# An antibody Fv against an Actinomycetes HTH asnC-type protein

A glutamate on a helix, met by aromatic, aliphatic and basic side chains of the starting antibody, marked this site on an HTH asnC-type domain-containing protein from Actinomycetes. All structures and binding effects were computed, not measured.

Target: MVALDETDRAILEELRQDARASMTAIADAVHISRAGAHARIKRLTDTGVITGYTVRTDPVLLGHHASAYVTLAIEQATWQAVSERLRSIPEIEHMALVGGDFDVILLVRANDARDLRRIVLEDIQAIPSIRSTRTTLIFEDYPRN

Starting Fv: VH: QVQLQESGPGLVKPSETLSLTCTVSGFSVSNYIWHWVRQAPGKGLEWLGVIYLDGSADYNTPFTSRLTISVDTSKNQFSLKLSSVTAADTAVYYCARYFFMTFDHWGQGTLVTVSS VL: EIVLTQSPDFQSVTPKEKVTITCRASQSVKKRLHWYQQKPDQSPKLLIKHITELDSGIPSRFSGSGSGTDFTLTINSLEAEDAATYYCQQTGYSDKTFGQGTKLEIK

Predicted complex (target, then binder):
């Protein structure tokens, strides 16, 4: 297993704040050599601690004016098939298998309320093995930086 | 096998209400999503609206003020009412099943003529 | 409103030839682009779903391709029974829309 030291964690935090930071800037920020920072980032990538890089976006400027958490109850032993169909729905930003009263929770981003209703009723609820859904509208998001 | 059959009057007078029923065989009407589509003579296909699994409906924007789609689960049917019709509403009307984002089953269609 | 524009509106074709029909969307249709065949006096029939997937029982001479806003239906050796009107359709938005249709006739 991968053991992370304090320097590794500091490098990850620098990259979390600015993934386009130069190797020199990262090395300076965490007080190590440029070669040391490069080696650590390579190891973090090769071992799968770093799985990729992405951009942060504003959902409203992308046209996502209606968002919701959608909770699902599904038939036991059907998660593989249900998850495969859910992954084909581009409006689902995140999904998780959860414990408690429901089996799955989805984050859905839609253009507007009519589109959100369509996605839930046409794309999600029509999947075989879904016993019930519940939609909870999101009025404001508070993402972590 | 799913079978869909449209039924209703073939002739409707202008300003009256066009009323059609689609009878579903082979499946429960409450298990699927159903649509209405029409085709004016010599013209293309025009989507009218949908009835969802929870019994609520949604309509193509130009028809929102005139169109009502409903379901009767006891008769295994869903229905269309289009008010204030004109000659422009003369068309073949189709009911269709919506499954995984496609219209995979269609009724035979029924011609409704709007004429005095 | 999503507008689908097909080209050509009409084509007279010889059996065994390759036929190409295009469909252009006014904006992305989220891969929800389908093709229907309608023979005279018949209901539409689902032909290709999700751009490229043949529906069950559809002959392999039919194929679909495309991405983004530009899509193509290809018939690779036309048979006489393929004389019909072909429609593209999008289901990626609340208002479902069809292209205006492309009529194929046999010379």
């Amino acid at each position: 297993m991968v053991a992370l030291d304090e320097t590794d964690r500091a490098i990850l935090e620098e990259l979390r704040q600015d993934a386009r930071a130069s190797m020199t800037a990262i090395a300076d920020a965490v007080h190590i050599s440029r070669a040391g920072a490069h080696a650590r980032i390579k190891r973090l990538t090769d071992t799968g601690v770093i799985t990729g890089y992405t951009v942060r976006t504003d959902p409203v400027l992308l046209g996502h004016h209606a968002s919701a958490y959608v909770t699902l109850a599904i038939e036991q032993a059907t998660w593989q098939a249900v998850s495969e169909r859910l992954r084909s729905i581009p409006e689902i930003e995140h999904m998780a298998l959860v414990g408690g009263d429901f089996d799955v929770i989805l984050l859905v981003r839609a253009n507007d309320a009519r589109d959100l209703r369509r996605i839930v009723l046409e794309d999600i609820q029509a999947i075989p093995s879904i016993r019930s859904t519940r939609t909870t509208l999101i009025f404001e998001d508070y993402p972590r930086n | 096998q799913v079978q869909l059959q449209e039924s209703g009057p073939g002739l409707v007078k202008p300003s009256e209400t066009l009323s059609l029923t689609c009878t579903v065989s082979g499946f429960s009407v409450s298990n699927y999503i159903w649509h209405w589509v029409r085709q004016a003579p010599g013209k293309g296909l025009e989507w009218l609206g949908v009835i969802y699994l929870d019994g609520s409906a949604d309509y193509n924007t130009p028809f929102t003020s005139r169109l009502t789609i409903s379901v009767d689960t006891s008769k295994n049917q869903f229905s269309l009412k289009l008010s204030s019709v004109t000659a422009a509403d003369t068309a073949v009307y189709y009911c269709a099943r919506y499954f995984f984002m496609t219209f995979d089953h269609w009724g035979q269609g029924t011609l409704v003529t709007v004429s005095s | 409103e999503i507008v689908l524009t097909q080209s050509p509106d009409f084509q007279s074709v010889t059996p065994k030839e390759k036929v190409t029909i295009t469909c252009r969307a006014s904006q992305s249709v989220k891969k929800r682009l389908h093709w229907y065949q309608q023979k005279p006096d018949q209901s539409p029939k689902l032909l290709i779903k999700h751009i490229t997937e043949l529906d069950s029982g559809i002959p392999s001479r039919f194929s679909g391709s495309g991405s983004g806003t530009d899509f193509t239906l290809t018939i690779n050796s036309l048979e006489a029974e393929d004389a019909a009107t072909y429609y593209c359709q999008q289901t990626g938005y609340s208002d479902k829309t069809f292209g205006q249709g492309t009529k194929l006739e046999i010379k």

Binder residues carry H: (heavy) or L: (light), target residues have no prefix, and numbering is sequential along each chain.

That glutamate, Glu122, contacted H:Ile33, H:Tyr52, H:Tyr98 and L:Lys96. Around it lay Arg114, Arg117, Arg118 and Asp123, with a second patch spanning Arg85 to Glu91. Each design was built on the incumbent, the best so far.

## 1. H:Y52F + L:K30E

Relative to the starting Fv, H:Y52F + L:K30E made a better predicted binder, which became the incumbent. H:Phe52 still lay against Arg117, Leu121 and Glu122 but lacked the hydroxyl that had bonded to Glu122. H:His35 now hydrogen-bonded there, and H:Tyr98 moved its bond to Asp123. L:Glu30 rested on Pro90, giving up salt bridges to Glu91 and Asp115 but removing a positive charge near Arg118. Either mutation could have supplied the gain.

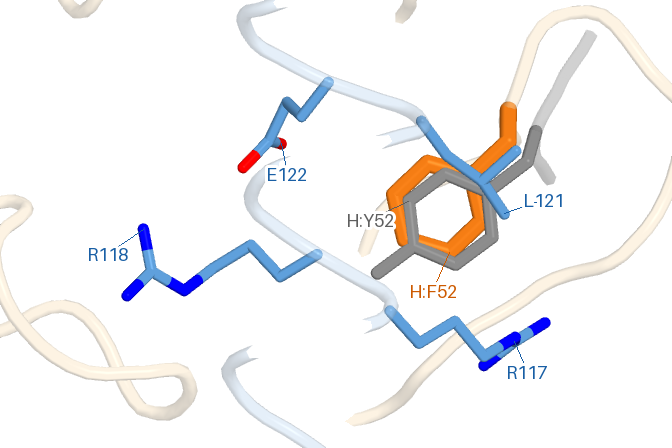
H:Y52F, with the old side chain gray, the new one orange, and target Arg117, Arg118, Leu121 and Glu122 blue. Here and below, any dashes link polar atoms that lie close in one sampled model; some don't hold up in repeat predictions, and the text doesn't count them.

## 2. H:V50K + H:Y98D + L:S94E

Computationally, the binder carrying H:V50K + H:Y98D + L:S94E bound far less favorably than the incumbent, and could not be placed reliably. H:Val50 had only grazed Glu122, whereas H:Tyr98 had hydrogen-bonded to Asp123 and L:Ser94 to Asp115. Replacing those donors with carboxylates plausibly set acid against acid.

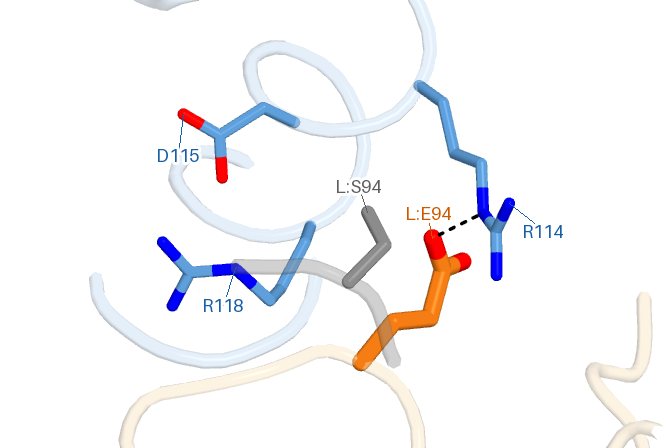
L:S94E with target Arg114, Asp115 and Arg118.

## 3. H:I33V + H:S56V + L:R32K

After H:I33V + H:S56V + L:R32K, the Fv was predicted to bind about as before, so the incumbent stayed. H:Val33 still touched Glu122, and L:Lys32 kept the salt bridges to Glu91 and Asp123, suggesting that either cation could serve. H:Val56 lost the serine's hydrogen bond to Arg117, perhaps offset by new packing from H:Phe52 and H:Leu53.

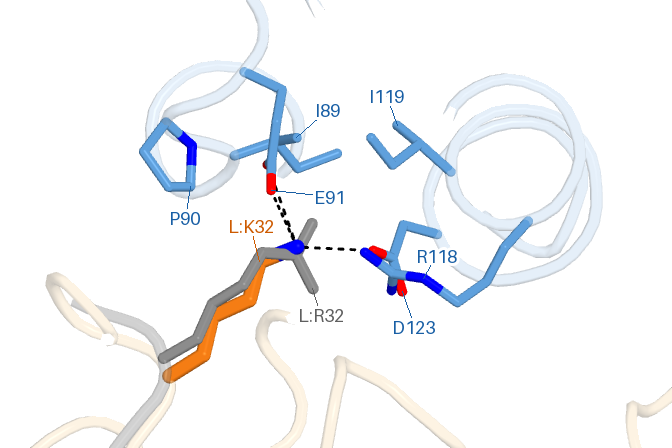
L:R32K among target Pro90, Glu91, Arg118 and Asp123.

## 4. H:M101Y + L:D95Y

After H:M101Y + L:D95Y, the binder showed a large loss in predicted affinity relative to the incumbent. No dependable complex emerged. Flexible H:Met101 had fitted against Ser88 and Ile89, where a rigid ring may have been too bulky, and tyrosine could not reproduce the salt bridge from L:Asp95 to Arg114.

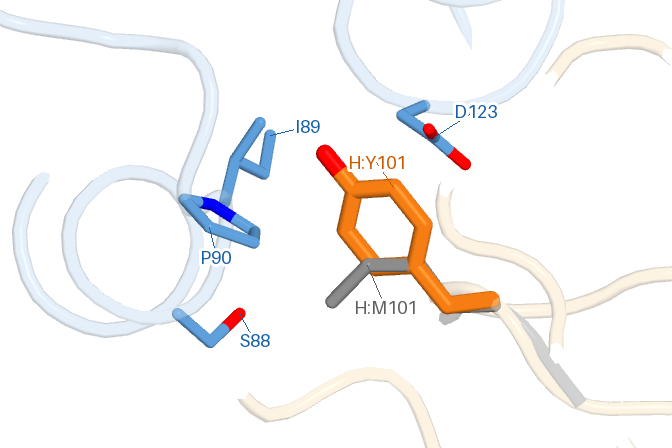
H:M101Y laid onto the incumbent's pose, beside target Ser88, Ile89, Pro90 and Asp123.

## 5. L:E30W + L:G92Q

Relative to the incumbent, L:E30W + L:G92Q made a much poorer predicted binder. L:Glu30 had leaned on Pro90, and L:Gly92 had bonded to Arg118 through its backbone. Both residues grew, but the variant's placement was too uncertain for contacts to explain the loss.

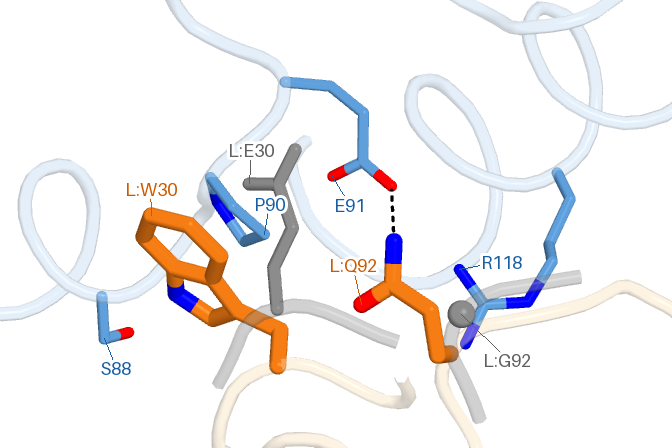
L:G92Q and L:E30W near target Ser88, Pro90, Glu91 and Arg118.

## 6. H:F52I + L:D95W

Computationally, the binder carrying H:F52I + L:D95W bound less favorably than the incumbent. H:Ile52 reached only Leu121, where the ring had also covered Arg117 and Glu122. L:Trp95 found no lasting partner, and Arg114 lost its bonds to H:Asp58 and H:Tyr59 as well. The H:His35 bond to Glu122 also disappeared. A new salt bridge from H:Asp54 to Arg117 apparently did not compensate.

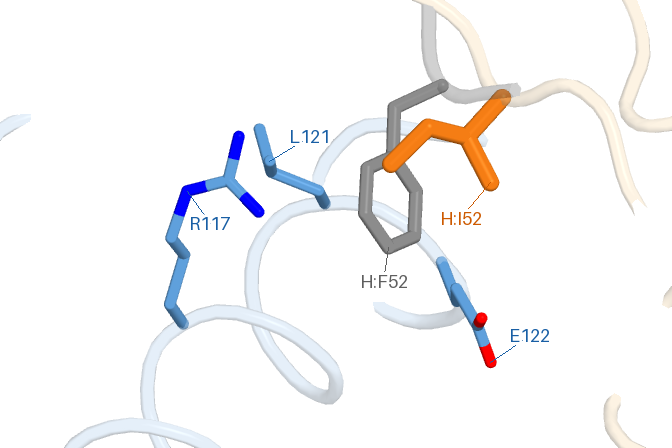
H:F52I facing target Arg117, Leu121 and Glu122.

## 7. L:R32Y + L:D95T

After L:R32Y + L:D95T, the Fv was expected to bind far more loosely than the incumbent, and its binding mode was unresolved. L:Arg32 had paired with Glu91 and Asp123, and L:Asp95 with Arg114. Neutral replacements could form no salt bridges, which probably cost the light chain its anchors.

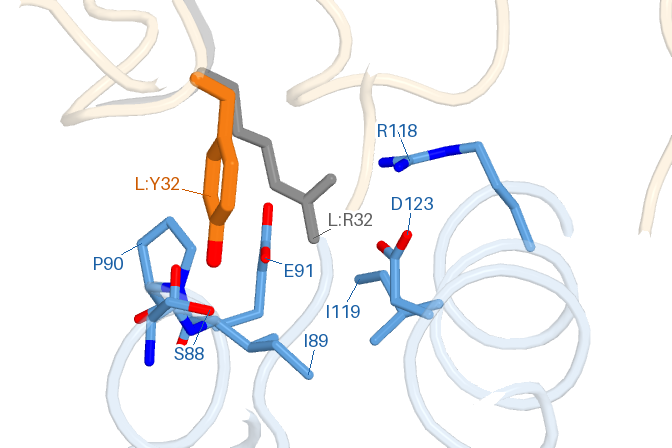
L:R32Y laid onto the incumbent's pose, among target Pro90, Glu91, Arg118 and Asp123.

## 8. H:F100W + L:Y93Q + L:S94E

After H:F100W + L:Y93Q + L:S94E, computed affinity fell far below the incumbent's, with no trustworthy pose. H:Phe100 had lain against Arg85 and L:Tyr93 against Asn111, and both fits may have suffered. As in design 2, L:S94E put an acid where serine had bonded to Asp115, making it a suspect, though it was not isolated.

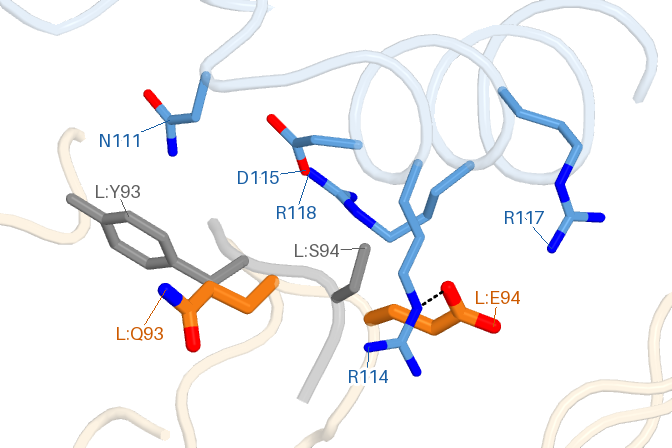
L:S94E and L:Y93Q with target Asn111, Arg114, Asp115 and Arg118.

## 9. H:D54F + H:S56D + H:Y98W

Relative to the incumbent, H:D54F + H:S56D + H:Y98W made a poorer predicted binder. H:Phe54 reached Gln125, and H:Asp56 turned a hydrogen bond with Arg117 into a salt bridge. However, H:Trp98 bonded to the Glu122 backbone instead of Asp123, and H:Phe52 lost contact with Arg117. Those losses may have outweighed the additions.

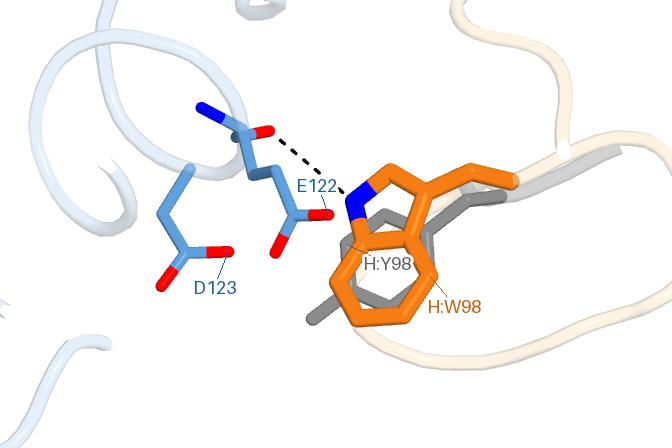
H:Y98W beside target Glu122 and Asp123.

## 10. H:H35K + H:M101Y

Computationally, the binder carrying H:H35K + H:M101Y bound much less favorably than the incumbent and lacked a well-defined pose. Lysine suited Glu122 in charge but may have missed the geometry of the histidine's hydrogen bond. H:M101Y again accompanied a large loss, consistent with a poor fit at Ser88 and Ile89.

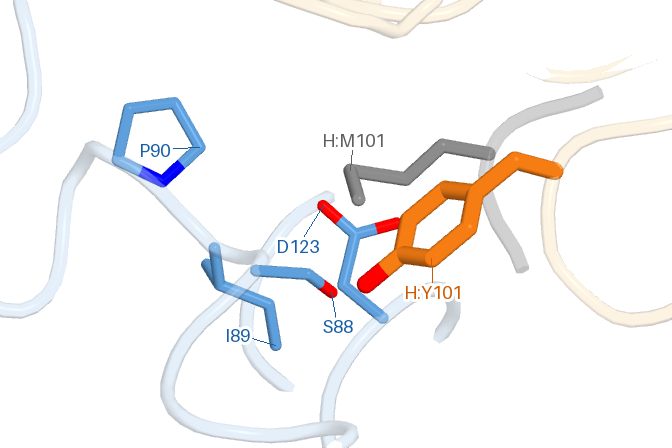
H:M101Y near target Ser88, Ile89, Pro90 and Asp123.

## 11. H:I33L + H:L53V + H:Y98G

After H:I33L + H:L53V + H:Y98G, the Fv was predicted to bind more loosely than the incumbent. H:Leu33 maintained contact with Glu122, but the shorter H:Val53 left Ala126, and H:Gly98 lost the tyrosine's hold on Glu122 and Asp123. H:His35 and H:Met101 also lost contacts, suggesting that the ring had helped position its neighbors.

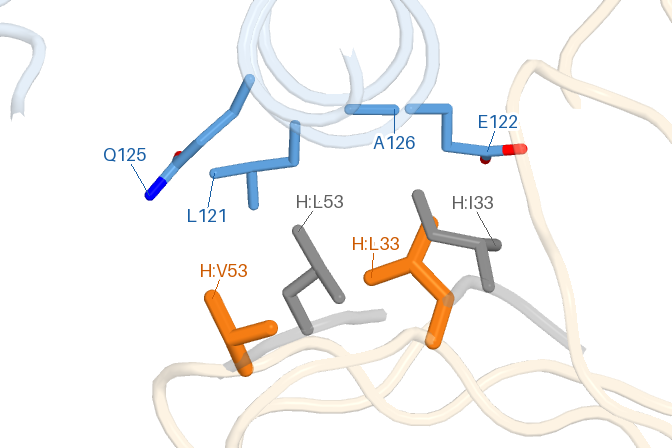
H:I33L and H:L53V along target Leu121, Glu122, Gln125 and Ala126.

## 12. H:F52Y + H:M101N

After H:F52Y + H:M101N, the binder showed a loss in modelled affinity relative to the incumbent. The starting network returned: H:Tyr52 and H:Tyr98 bonded to Glu122, while H:His35 released it and H:Tyr98 left Asp123. H:Asn101 exchanged packing against Ser88 and Ile89 for a hydrogen bond to Asp123. Polar groups must shed water to bond, so these exchanges may have repaid less than they cost.

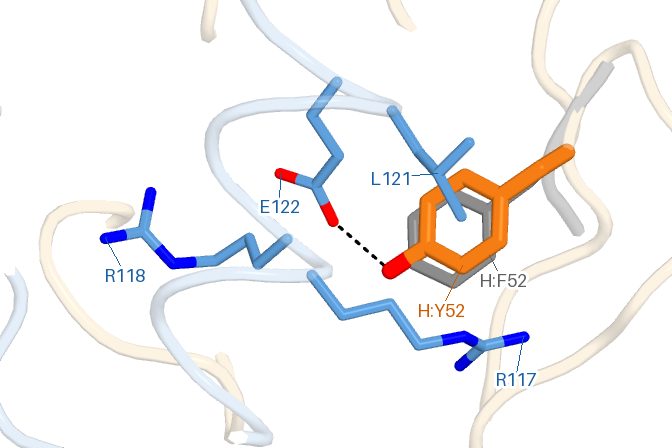
H:F52Y facing target Arg117, Arg118, Leu121 and Glu122.

## 13. H:D58W + L:R32M

Relative to the incumbent, H:D58W + L:R32M made a far poorer predicted binder, without a credible docked arrangement. H:Asp58 had paired with Arg114, and L:Arg32 with Glu91 and Asp123. As in design 7, removing charged partners from both regions was the likely cause.

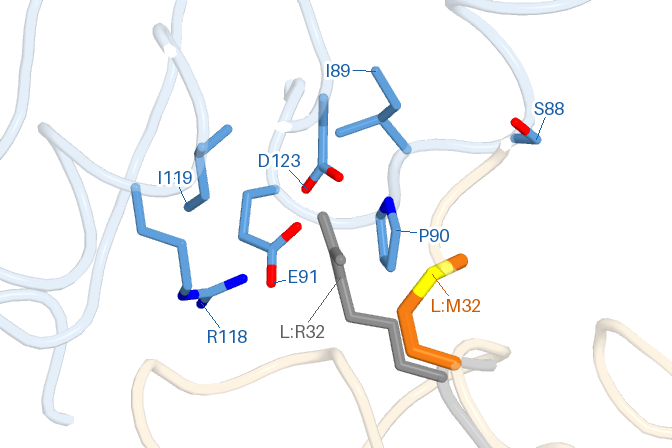
L:R32M laid onto the incumbent's pose, near target Pro90, Glu91, Arg118 and Asp123.

## 14. H:F99D + L:G92Y

Computationally, the binder carrying H:F99D + L:G92Y bound more favorably than the incumbent and replaced it. H:Phe99 had merely brushed Arg85, whereas H:Asp99 formed a salt bridge with it. L:Tyr92 kept the backbone bond to Arg118 and added packing against Pro90 and Glu91, while L:Ser94 gained a hydrogen bond to Arg118. Both mutations plausibly helped. Room for tyrosine also argued against bulk at L:92 alone explaining design 5.

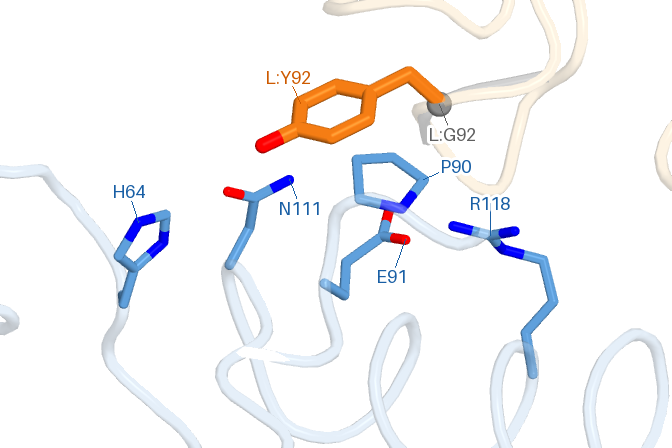
L:G92Y among target His64, Pro90, Glu91, Asn111 and Arg118.

## 15. H:I33V + L:V29L + L:K96L

After H:I33V + L:V29L + L:K96L, the Fv was predicted to bind tighter and became the incumbent. L:Leu96 surrendered the salt bridge to Glu122 but removed a positive charge near Arg118, possibly a net benefit. H:Val33 kept Glu122 and lost Ala126, while L:29 stayed without a steady target contact. L:Tyr92 shifted from Pro90 to Asn111, and H:Asp54 settled against Leu121. No single mutation could be credited.

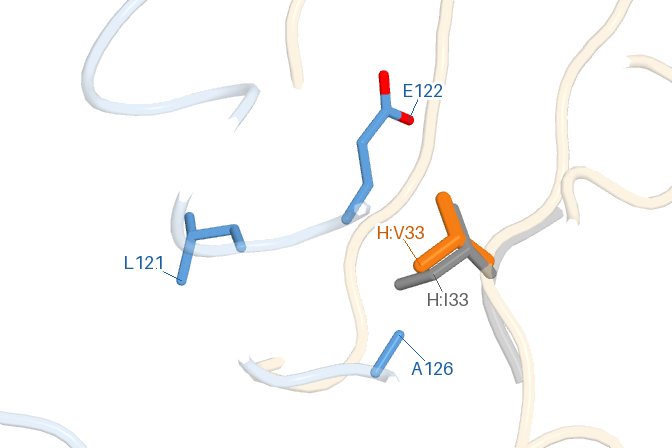
H:I33V beside target Leu121, Glu122 and Ala126.

## The resulting design

Design 15 was the best overall, with a confidently modelled interface and far better predicted binding than the start. It carried H:I33V + H:Y52F + H:F99D + L:V29L + L:K30E + L:G92Y + L:K96L.

Final Fv: VH: QVQLQESGPGLVKPSETLSLTCTVSGFSVSNYVWHWVRQAPGKGLEWLGVIFLDGSADYNTPFTSRLTISVDTSKNQFSLKLSSVTAADTAVYYCARYDFMTFDHWGQGTLVTVSS VL: EIVLTQSPDFQSVTPKEKVTITCRASQSLEKRLHWYQQKPDQSPKLLIKHITELDSGIPSRFSGSGSGTDFTLTINSLEAEDAATYYCQQTYYSDLTFGQGTKLEIK

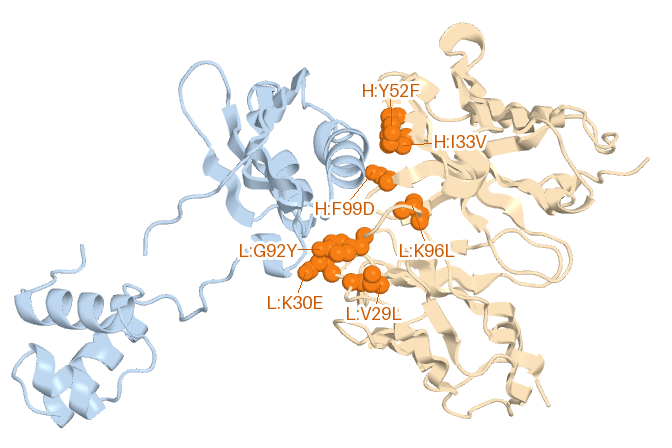
The final complex, with the target pale blue, the binder pale orange and side chains differing from the start as orange spheres.

## What the target wanted

Because mutations came in groups, these preferences remained inferences. Around Glu122 and Asp123, the predictions favored phenylalanine at H:52 across the helix, a branched aliphatic residue at H:33, and hydrogen bonds from H:His35 and H:Tyr98. Nearby, they favored flexible methionine at H:101 against Ser88 to Pro90, tyrosine at L:92 against Glu91 and Asn111, and a small donor at L:94 for Asp115.

They also favored locally matched charges: acids at H:58 and L:95 for Arg114, an acid at H:99 for Arg85, and arginine or lysine at L:32 for Glu91 and Asp123. Lysines near Arg118 at L:30 and L:96 appeared dispensable despite their salt bridges. The changes to avoid were neutralizing L:32, L:95 or H:58, placing acids at L:94 or H:98, putting tyrosine at H:101, and stripping the rings from H:52 or H:98.